# Mutations in a minibinder against a Priestia koreensis immunoglobulin-like domain protein

The starting design was a 74-residue minibinder, modeled against an immunoglobulin-like domain-containing protein from Priestia koreensis.

Target sequence: MHKLKLFFGLSIICVAMLTGCQQSANGRLDEKSDQQSIPSSMDNVSIKMKKSIYSVSSDHIGVTIKNNSNEVIIANNQAHFEQNIKGTWYNVPLEEPKKQTAEGHILPPKSSNDQQYSFKYVKTSLTAGKYRVVFSYAYDNKKYKVAAPFKLVK

Starting binder: DEEIIKKLKKLLDDVEKVIKKLDPDVEIIKKKIIQKYKNLDGEDYILYTFILTAKNKDGEEEIIRFFYPKKLNQ

Backbone model:
Amino acid sequence: MHKLKLFFGLSIICVAMLTGCQQSANGRLDEKSDQQSIPSSMDNVSIKMKKSIYSVSSDHIGVTIKNNSNEVIIANNQAHFEQNIKGTWYNVPLEEPKKQTAEGHILPPKSSNDQQYSFKYVKTSLTAGKYRVVFSYAYDNKKYKVAAPFKLVK
Amino acid sequence: DEEIIKKLKKLLDDVEKVIKKLDPDVEIIKKKIIQKYKNLDGEDYILYTFILTAKNKDGEEEIIRFFYPKKLNQ
């Protein structure tokens, strides 16, 4: 509560915290994503998986994020994962940060940026299935999301 | 050297502009760029960190960090 009042650009870095409590049953995939349809391209930003298929035992996934605009883009330092179960996207629970820090990264204008996102902080055991990684960013005076699909296999 | 400093300063100014557009009441009272040399998976790079101290209309301060990695042979 107190830190949310202090953090001026908090929505850039801690978007999930400003959209309310994401807590449901710990370690369970029963909290639906608040946005079911998320494109892979928005306002000259695109995200693409480096591989479409990963093992359930993988430590991380890789993406390429392109900023095709003439503007700098600021993004959260952490990505968010979701799983599709019978046509509905659900949040994959992550451990809350022990220390809330305002951290992000910069996508310069007209840039292609390779990123790796770790499964290290996922609370649940990953199961085989359909997933997407959700990338949240700020562009101009608005906040946006793009997402890229991938599969986990045994 | 001098070219990269100009580019970093421009990038910092652009970041500051985005922050001000998202929260017009914020004041950026300190700005600093630091660098660290790093190696990841056999590849050397410089991690630039833009450190901004932001102050809201209530006088409360917070430090914000933005990361910008740059490969050394680019």

The binder's first helix laid L11, V15 and V18 across a hydrophobic patch formed by target V72, I74 and I106, while its K21 made a salt bridge with target D140. Its third strand paired with the target through backbone hydrogen bonds from R65 and F67 to target A102, G104 and I106.

All structures and binding effects described here were computed, and none has been tested experimentally. Each design was built on and compared with the current lead, initially the starting design, and mutations were carried forward only when it became the new lead. Residues are the binder's unless assigned to the target.

## Design 1: L11→M/E60→Y/E62→Y

L11 had packed against target V72, I106 and P108, and E62 against target F7; E60 had no stable partner. Per the model, these mutations probably impaired recognition severely. No reliable pose emerged, leaving the cause unclear.

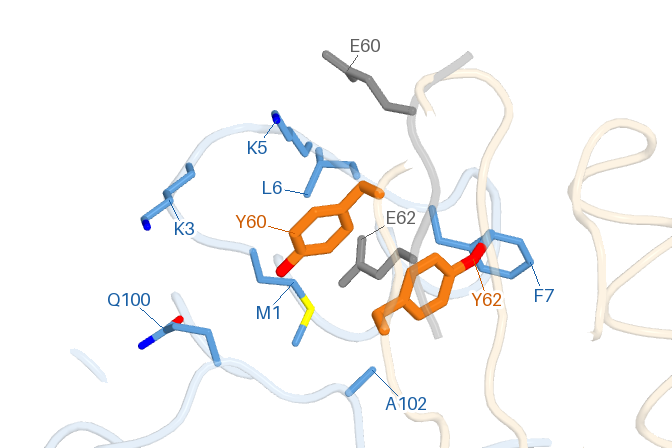
E62→Y and E60→Y near target K5, F7 and A102, with old side chains in gray, new ones in orange and target residues in blue. Here and below, any dashes link polar atoms that lie close in one sampled model; the text goes by what most predictions agree on, which may be fewer bonds.

## Design 2: D14→I/V26→M/N56→Y

D14 had rested on target V72, loop residue V26 had no lasting contact, and N56, in the second strand, grazed target L6. For this variant, predicted binding improved, and it became the current lead.

The pose shifted. I14 stayed on target V72, M26 brushed target L4, Y56 met target H2 and K5, and V18 gained target A138 and Y139. Replacing a carboxylate with a hydrocarbon beside a valine plausibly helped, although no mutation was tested alone.

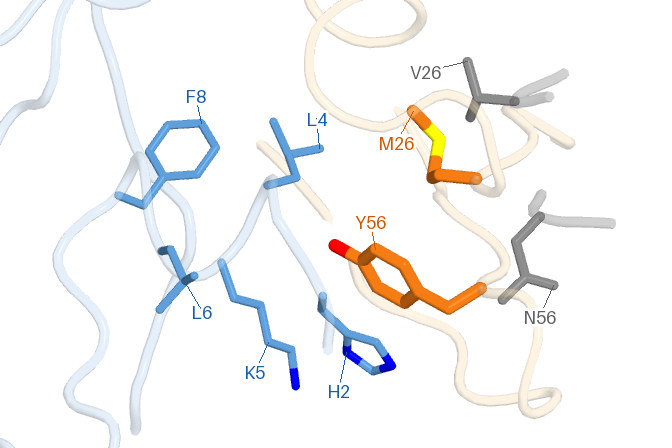
N56→Y and V26→M near target H2, L4 and K5.

## Design 3: I14→M/V18→L/R65→K/F67→Y

I14 had touched target V72, and V18 target I74, A138 and Y139. R65 and F67 provided the strand pairing, with F67 also against target E103. With these mutations, the model suggested more avid binding, and this design took over as the current lead.

M14 added target E71 and P109, and L18 added target V72, I73 and D140. The pairing persisted, while Y67 hydrogen-bonded to target E103 and packed against target N77 and H105. Longer hydrophobic side chains and the new hydroxyl may both have improved the fit.

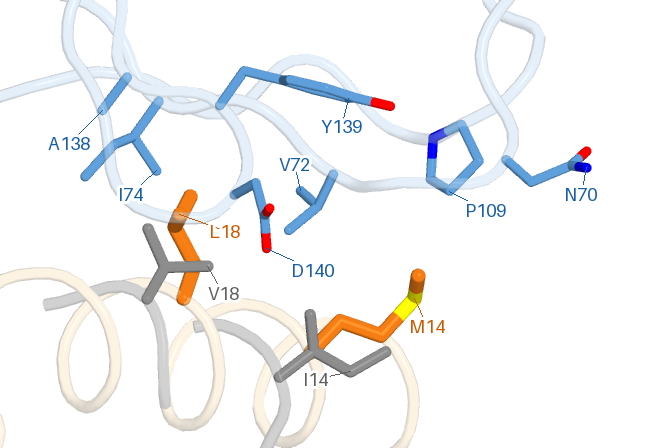
V18→L and I14→M among target V72, I74, P109 and Y139.

## Design 4: I19→E/F50→N/E62→Q/K65→M

I19 had contacted target L4, F50 target I106, and E62 target K5; K65 paired through its backbone. Relative to the current lead, the predicted outcome was a large loss. The model found no dependable pose, but polar side chains at 19 and 50 may have suited their hydrophobic partners poorly.

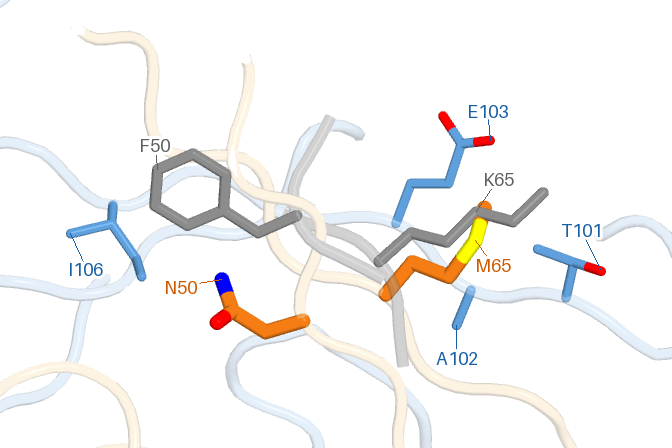
K65→M and F50→N near target A102, E103 and I106.

## Design 5: I63→P/I64→L

In the third strand, I63 had skimmed target A102, while I64 packed against target L4, F8 and A102. The double mutant was predicted to be a better binder and became the current lead.

P63 still skimmed target A102, and L64 kept only target L4. I19 gained target F8 and M26 settled onto target L4, but D23 lost hydrogen bonds to the target backbone. These exchanges did not clearly explain the gain.

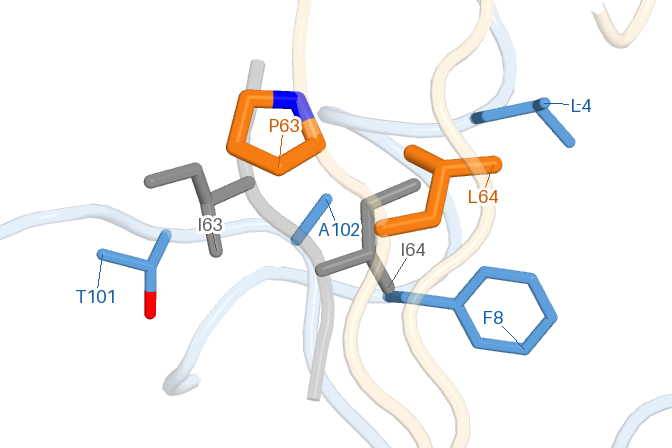
I64→L and I63→P near target L4, F8 and A102.

## Design 6: L11→F/F50→L/E62→R/P63→L

L11 had covered target V72, I106 and P108, and F50 target I106; E62 and P63 made only glancing contacts. When these mutations were applied, predicted binding weakened sharply.

The pose moved. R62 reached target L6 and Q100, and L63 formed a backbone hydrogen bond with target A102, but both F11 and L18 lost target V72. A ring at position 11 may have unseated the helix.

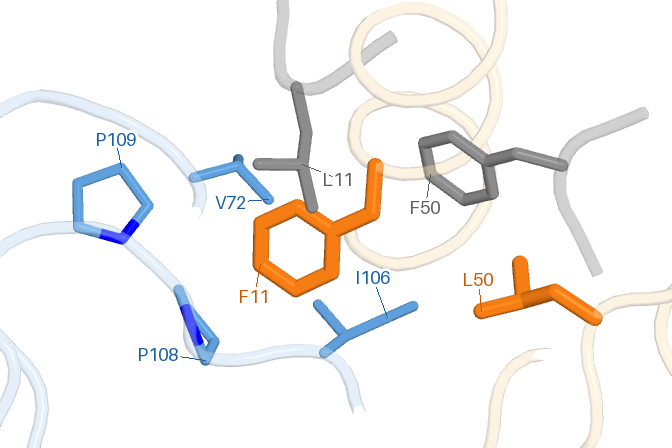
L11→F and F50→L near target V72, I106 and P108.

## Design 7: L18→W/D23→W

L18 had bridged target V72–I74 and A138–D140, while loop residue D23 lay against target K3 and L4. Per the model, this pair probably impaired recognition greatly.

W18 retained only target V72 and I74, and W23 only target L4. The indole at 18 was possibly too bulky to sit between the two target segments.

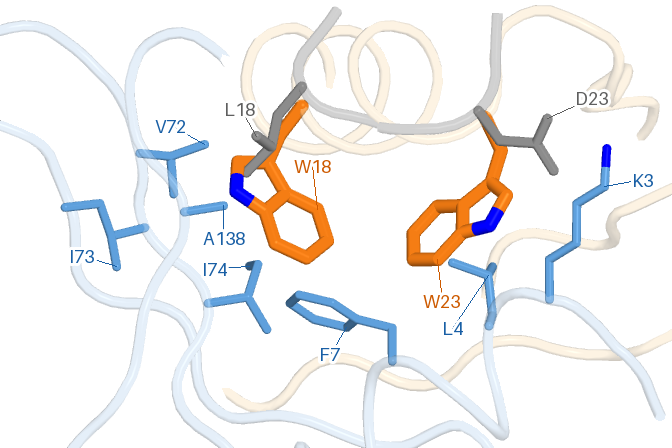
L18→W and D23→W near target L4, V72 and I74.

## Design 8: L22→A/E60→P/K65→L

L22 had nestled among target L4, F7, F8, A138, N141 and K142. E60 hydrogen-bonded to target H2, and K65 paired with target A102 and G104. For this variant, predicted binding deteriorated.

In a shifted pose, L65 preserved the pairing, but A22 touched only target I12 and P60 had no stable partner. Alanine was probably too small to fill the leucine's site.

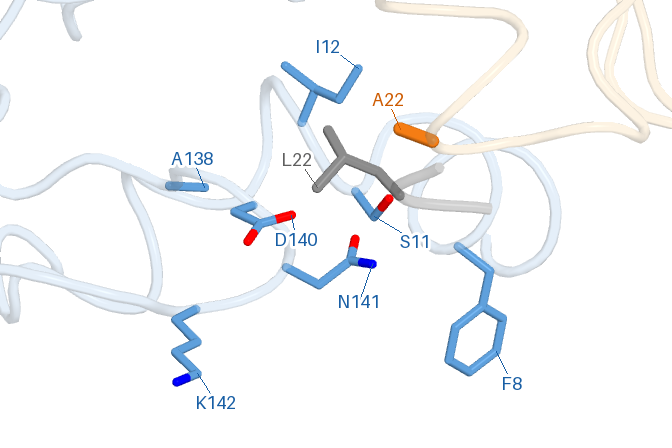
L22→A near target F8, I12, A138 and N141.

## Design 9: M14→K/L18→A/K65→Y/F66→Y

M14 and L18 had flanked target V72. In the paired strand, K65 neighbored F66, which packed against target F8, I74, G104 and I106. With these mutations, the modeled binder bound far less avidly.

Y65 added target T101 and E103, but K14 kept only target V72, A18 scarcely reached the target, and Y66 lost target F8. Reduced packing and added polarity on the hydrophobic patch were plausible causes.

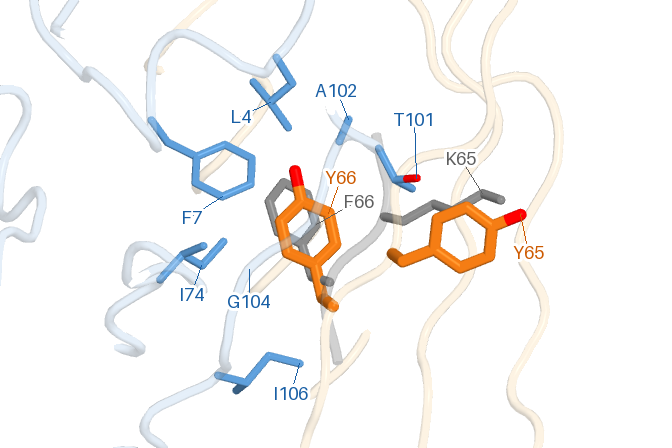
F66→Y and K65→Y near target I74, T101, G104 and I106.

## Design 10: M14→D/L18→V/Y56→N/Y67→F

These mutations restored starting residues. M14 and L18 had spread around target V72, Y56 touched target H2, and Y67 hydrogen-bonded to target E103. The predicted outcome against the current lead was a heavy loss.

The pose changed, with D14 reduced to target V72 and V18 to target I74. N56 disengaged, and F67 lacked the side-chain hydrogen bond. This supported the earlier mutations as a group without ranking them.

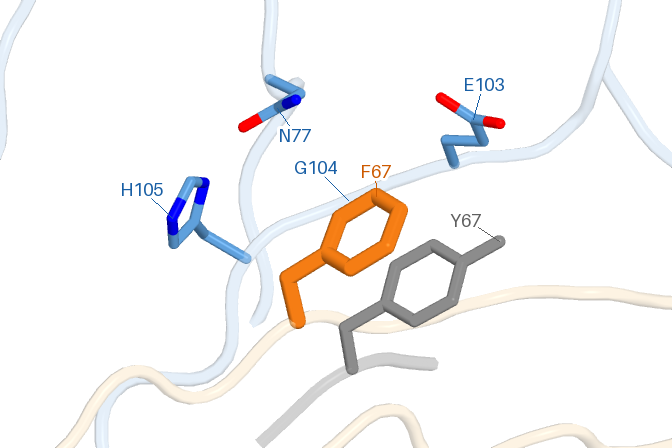
Y67→F beside target N77, E103 and H105.

## Design 11: L22→F/D23→T/Y56→F/F66→S

L22 and F66 had shared target F8, while D23 and Y56 touched the target's N-terminal residues. This variant was predicted to be a much poorer binder than the current lead. Its pose was uncertain, though serine at 66 may have left a gap over target I74 and I106.

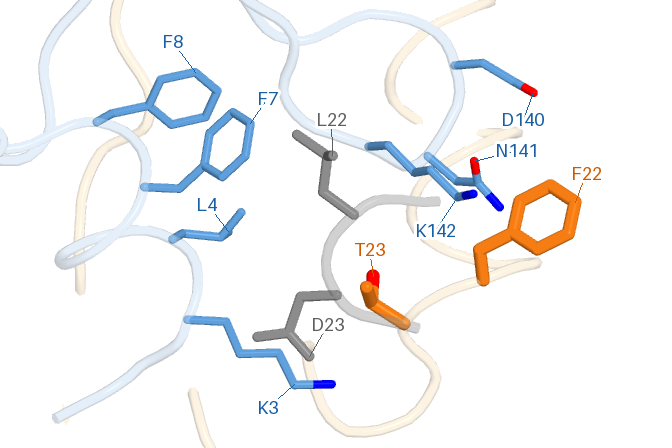
L22→F and D23→T laid onto the current lead's pose, near target L4, F7, F8 and N141.

## Design 12: L11→Y/L64→Q

L11 had sat on target V72, I106 and P108, and L64 on target L4. When both were mutated, modeled contact with the target weakened.

Y11 touched only target P108 and P109, while Q64 left target L4 and grazed target L6 and A102. Both replacements apparently matched the aliphatic surface less well than leucine.

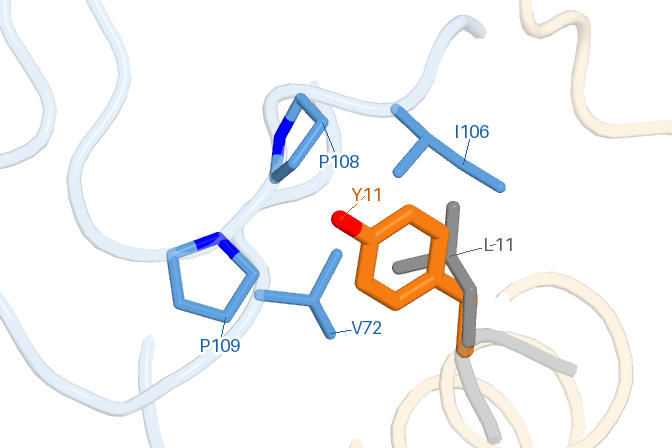
L11→Y near target V72, I106, P108 and P109.

## Design 13: Y56→F/D58→L/P63→L/F66→I

Y56 had packed against target H2, which loop residue D58 brushed. P63 skimmed target A102, and F66 covered target F8, I74, G104 and I106. Per the model, recognition was probably badly impaired. No trustworthy pose was obtained, so loss of the ring at 66 remained only one possible cause.

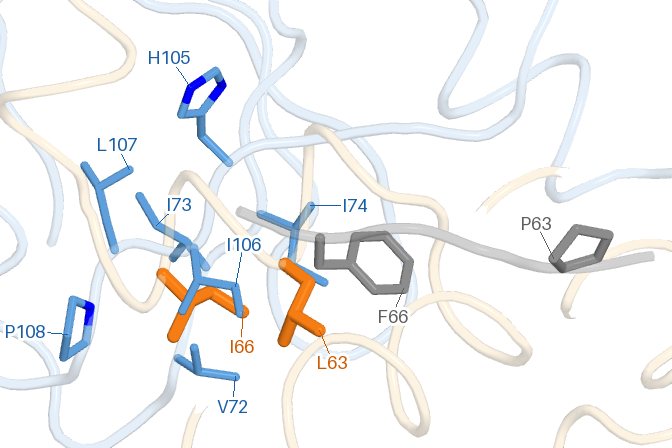
F66→I and P63→L laid onto the current lead's pose, near target I74, H105 and I106.

## Design 14: L11→M/L22→Y/D23→E/Y56→F

L11 and L22 had anchored the helix near target I106 and F8, respectively; D23 touched target K3 and L4, and Y56 target H2. For this variant, predicted binding deteriorated greatly.

M11 kept only target P108, and Y22, E23 and F56 made only faint contacts. L18 also lost target I73, A138 and Y139, suggesting that the helix had loosened along its length.

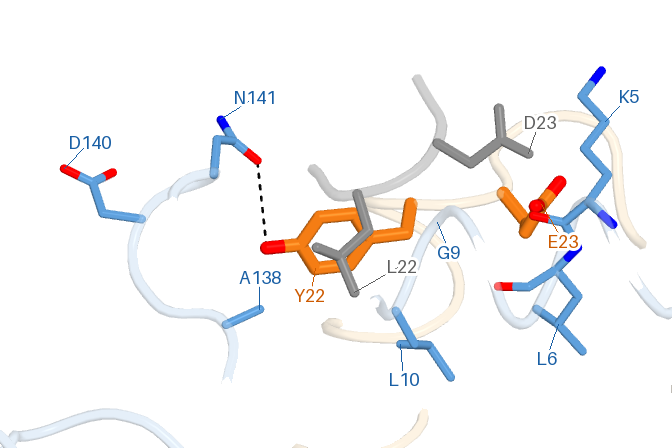
L22→Y and D23→E near target G9, A138 and N141.

## Design 15: L18→Y/D58→N/E62→D

L18 had spanned target V72–I74 and A138–D140, while D58 and E62 lightly touched target H2, among other glancing contacts for E62. With these mutations, the binder was expected to bind less avidly.

N58 still grazed target H2, and D62 formed a salt bridge with target K5. Y18 gained target F8 but gave up target A138–D140, again suggesting that a ring fitted poorly here.

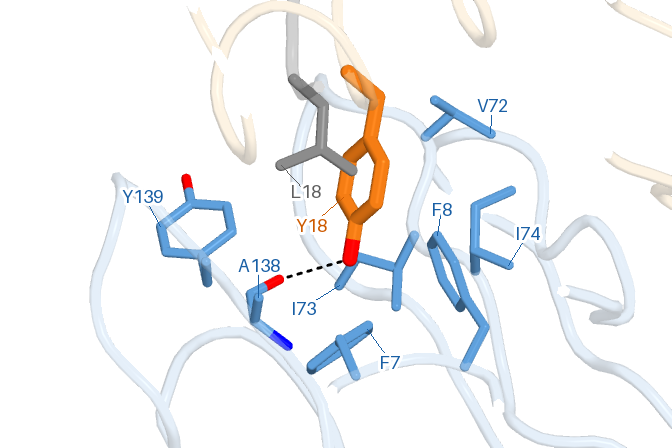
L18→Y among target F8, V72, I74 and A138.

## Design 16: V15→L/E60→N

V15 had packed against target I74 and I106, and E60 hydrogen-bonded to target H2. Compared with the current lead, the predicted outcome was a loss.

L15 kept only target I106, N60 had no steady partner, and L18 lost target A138. The longer side chain at 15 may have nudged the helix off the patch.

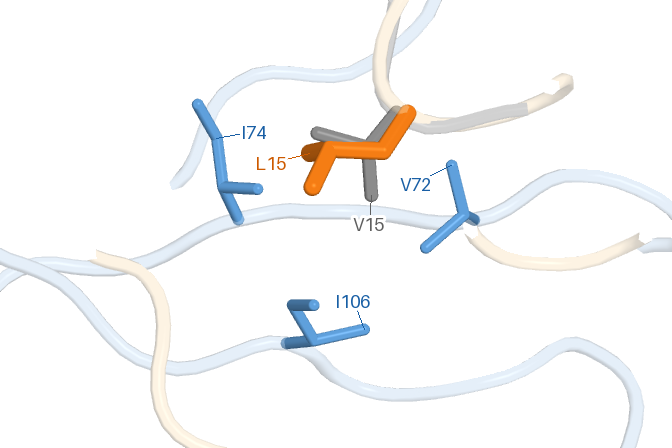
V15→L near target V72, I74 and I106.

## Design 17: V15→L/K21→R/E62→Q

V15 had contacted target I74 and I106, K21 formed the salt bridge with target D140, and E62 was peripheral. This variant was predicted to bind more poorly than the current lead.

R21 kept the salt bridge and added a hydrogen bond to the backbone of target D140, while Q62 packed against target A102. L15 again lost target I74, making it the likeliest cause, although it was never tested alone.

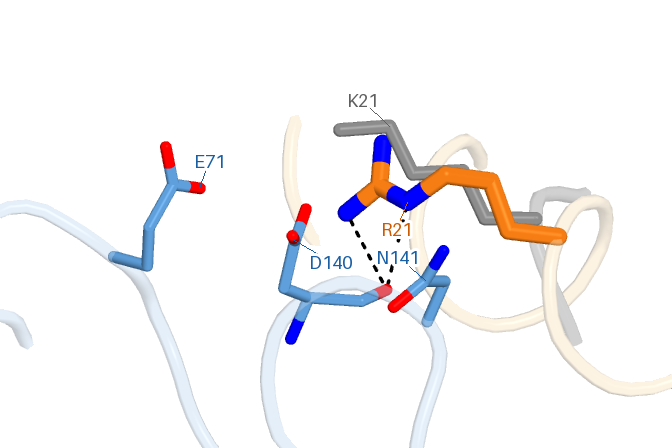
K21→R near target E71, D140 and N141.

## The final design and what the predictions favor

Design 5 was the best overall, with a confidently modeled interface and far better predicted binding than the start. It carried D14→M/V18→L/V26→M/N56→Y/I63→P/I64→L/R65→K/F67→Y.

Final binder: DEEIIKKLKKLLDMVEKLIKKLDPDMEIIKKKIIQKYKNLDGEDYILYTFILTAKYKDGEEEPLKFYYPKKLNQ

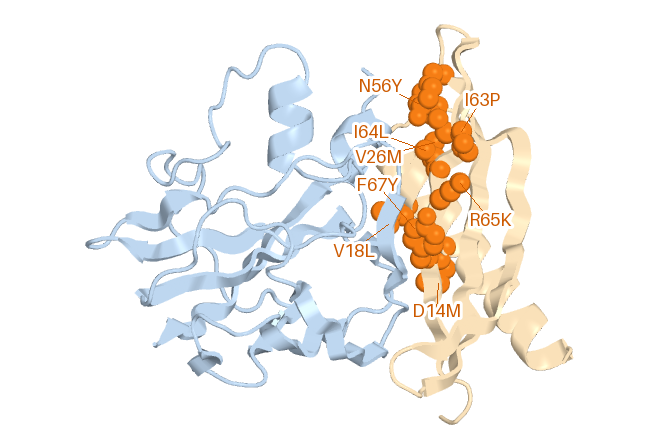
The whole final complex, with the target in pale blue, the binder in pale orange and side chains differing from the start as orange spheres.

The predictions favored closely fitted, nonaromatic hydrophobic residues along the helix: L11, M14, V15 and L18 over target V72, I74 and I106, and I19 and L22 against target L4 and F8. K21 supplied a positive charge opposite target D140.

In the third strand, they favored intact backbone pairing from positions 65 and 67 to target A102, G104 and I106, which tolerated several side chains. The best design also placed phenylalanines at 50 and 66 against target I106, and a tyrosine at 67 that hydrogen-bonded to target E103.

Because mutations always came in groups, single-position preferences remained inferences. With that caveat, the predictions argued against aromatic rings at 11, 18 and 22, smaller residues at 18 and 22, leucine at 15, charge at 14 or 19, and replacing F66. New peripheral salt bridges or hydrogen bonds did not rescue designs that had lost central hydrophobic packing.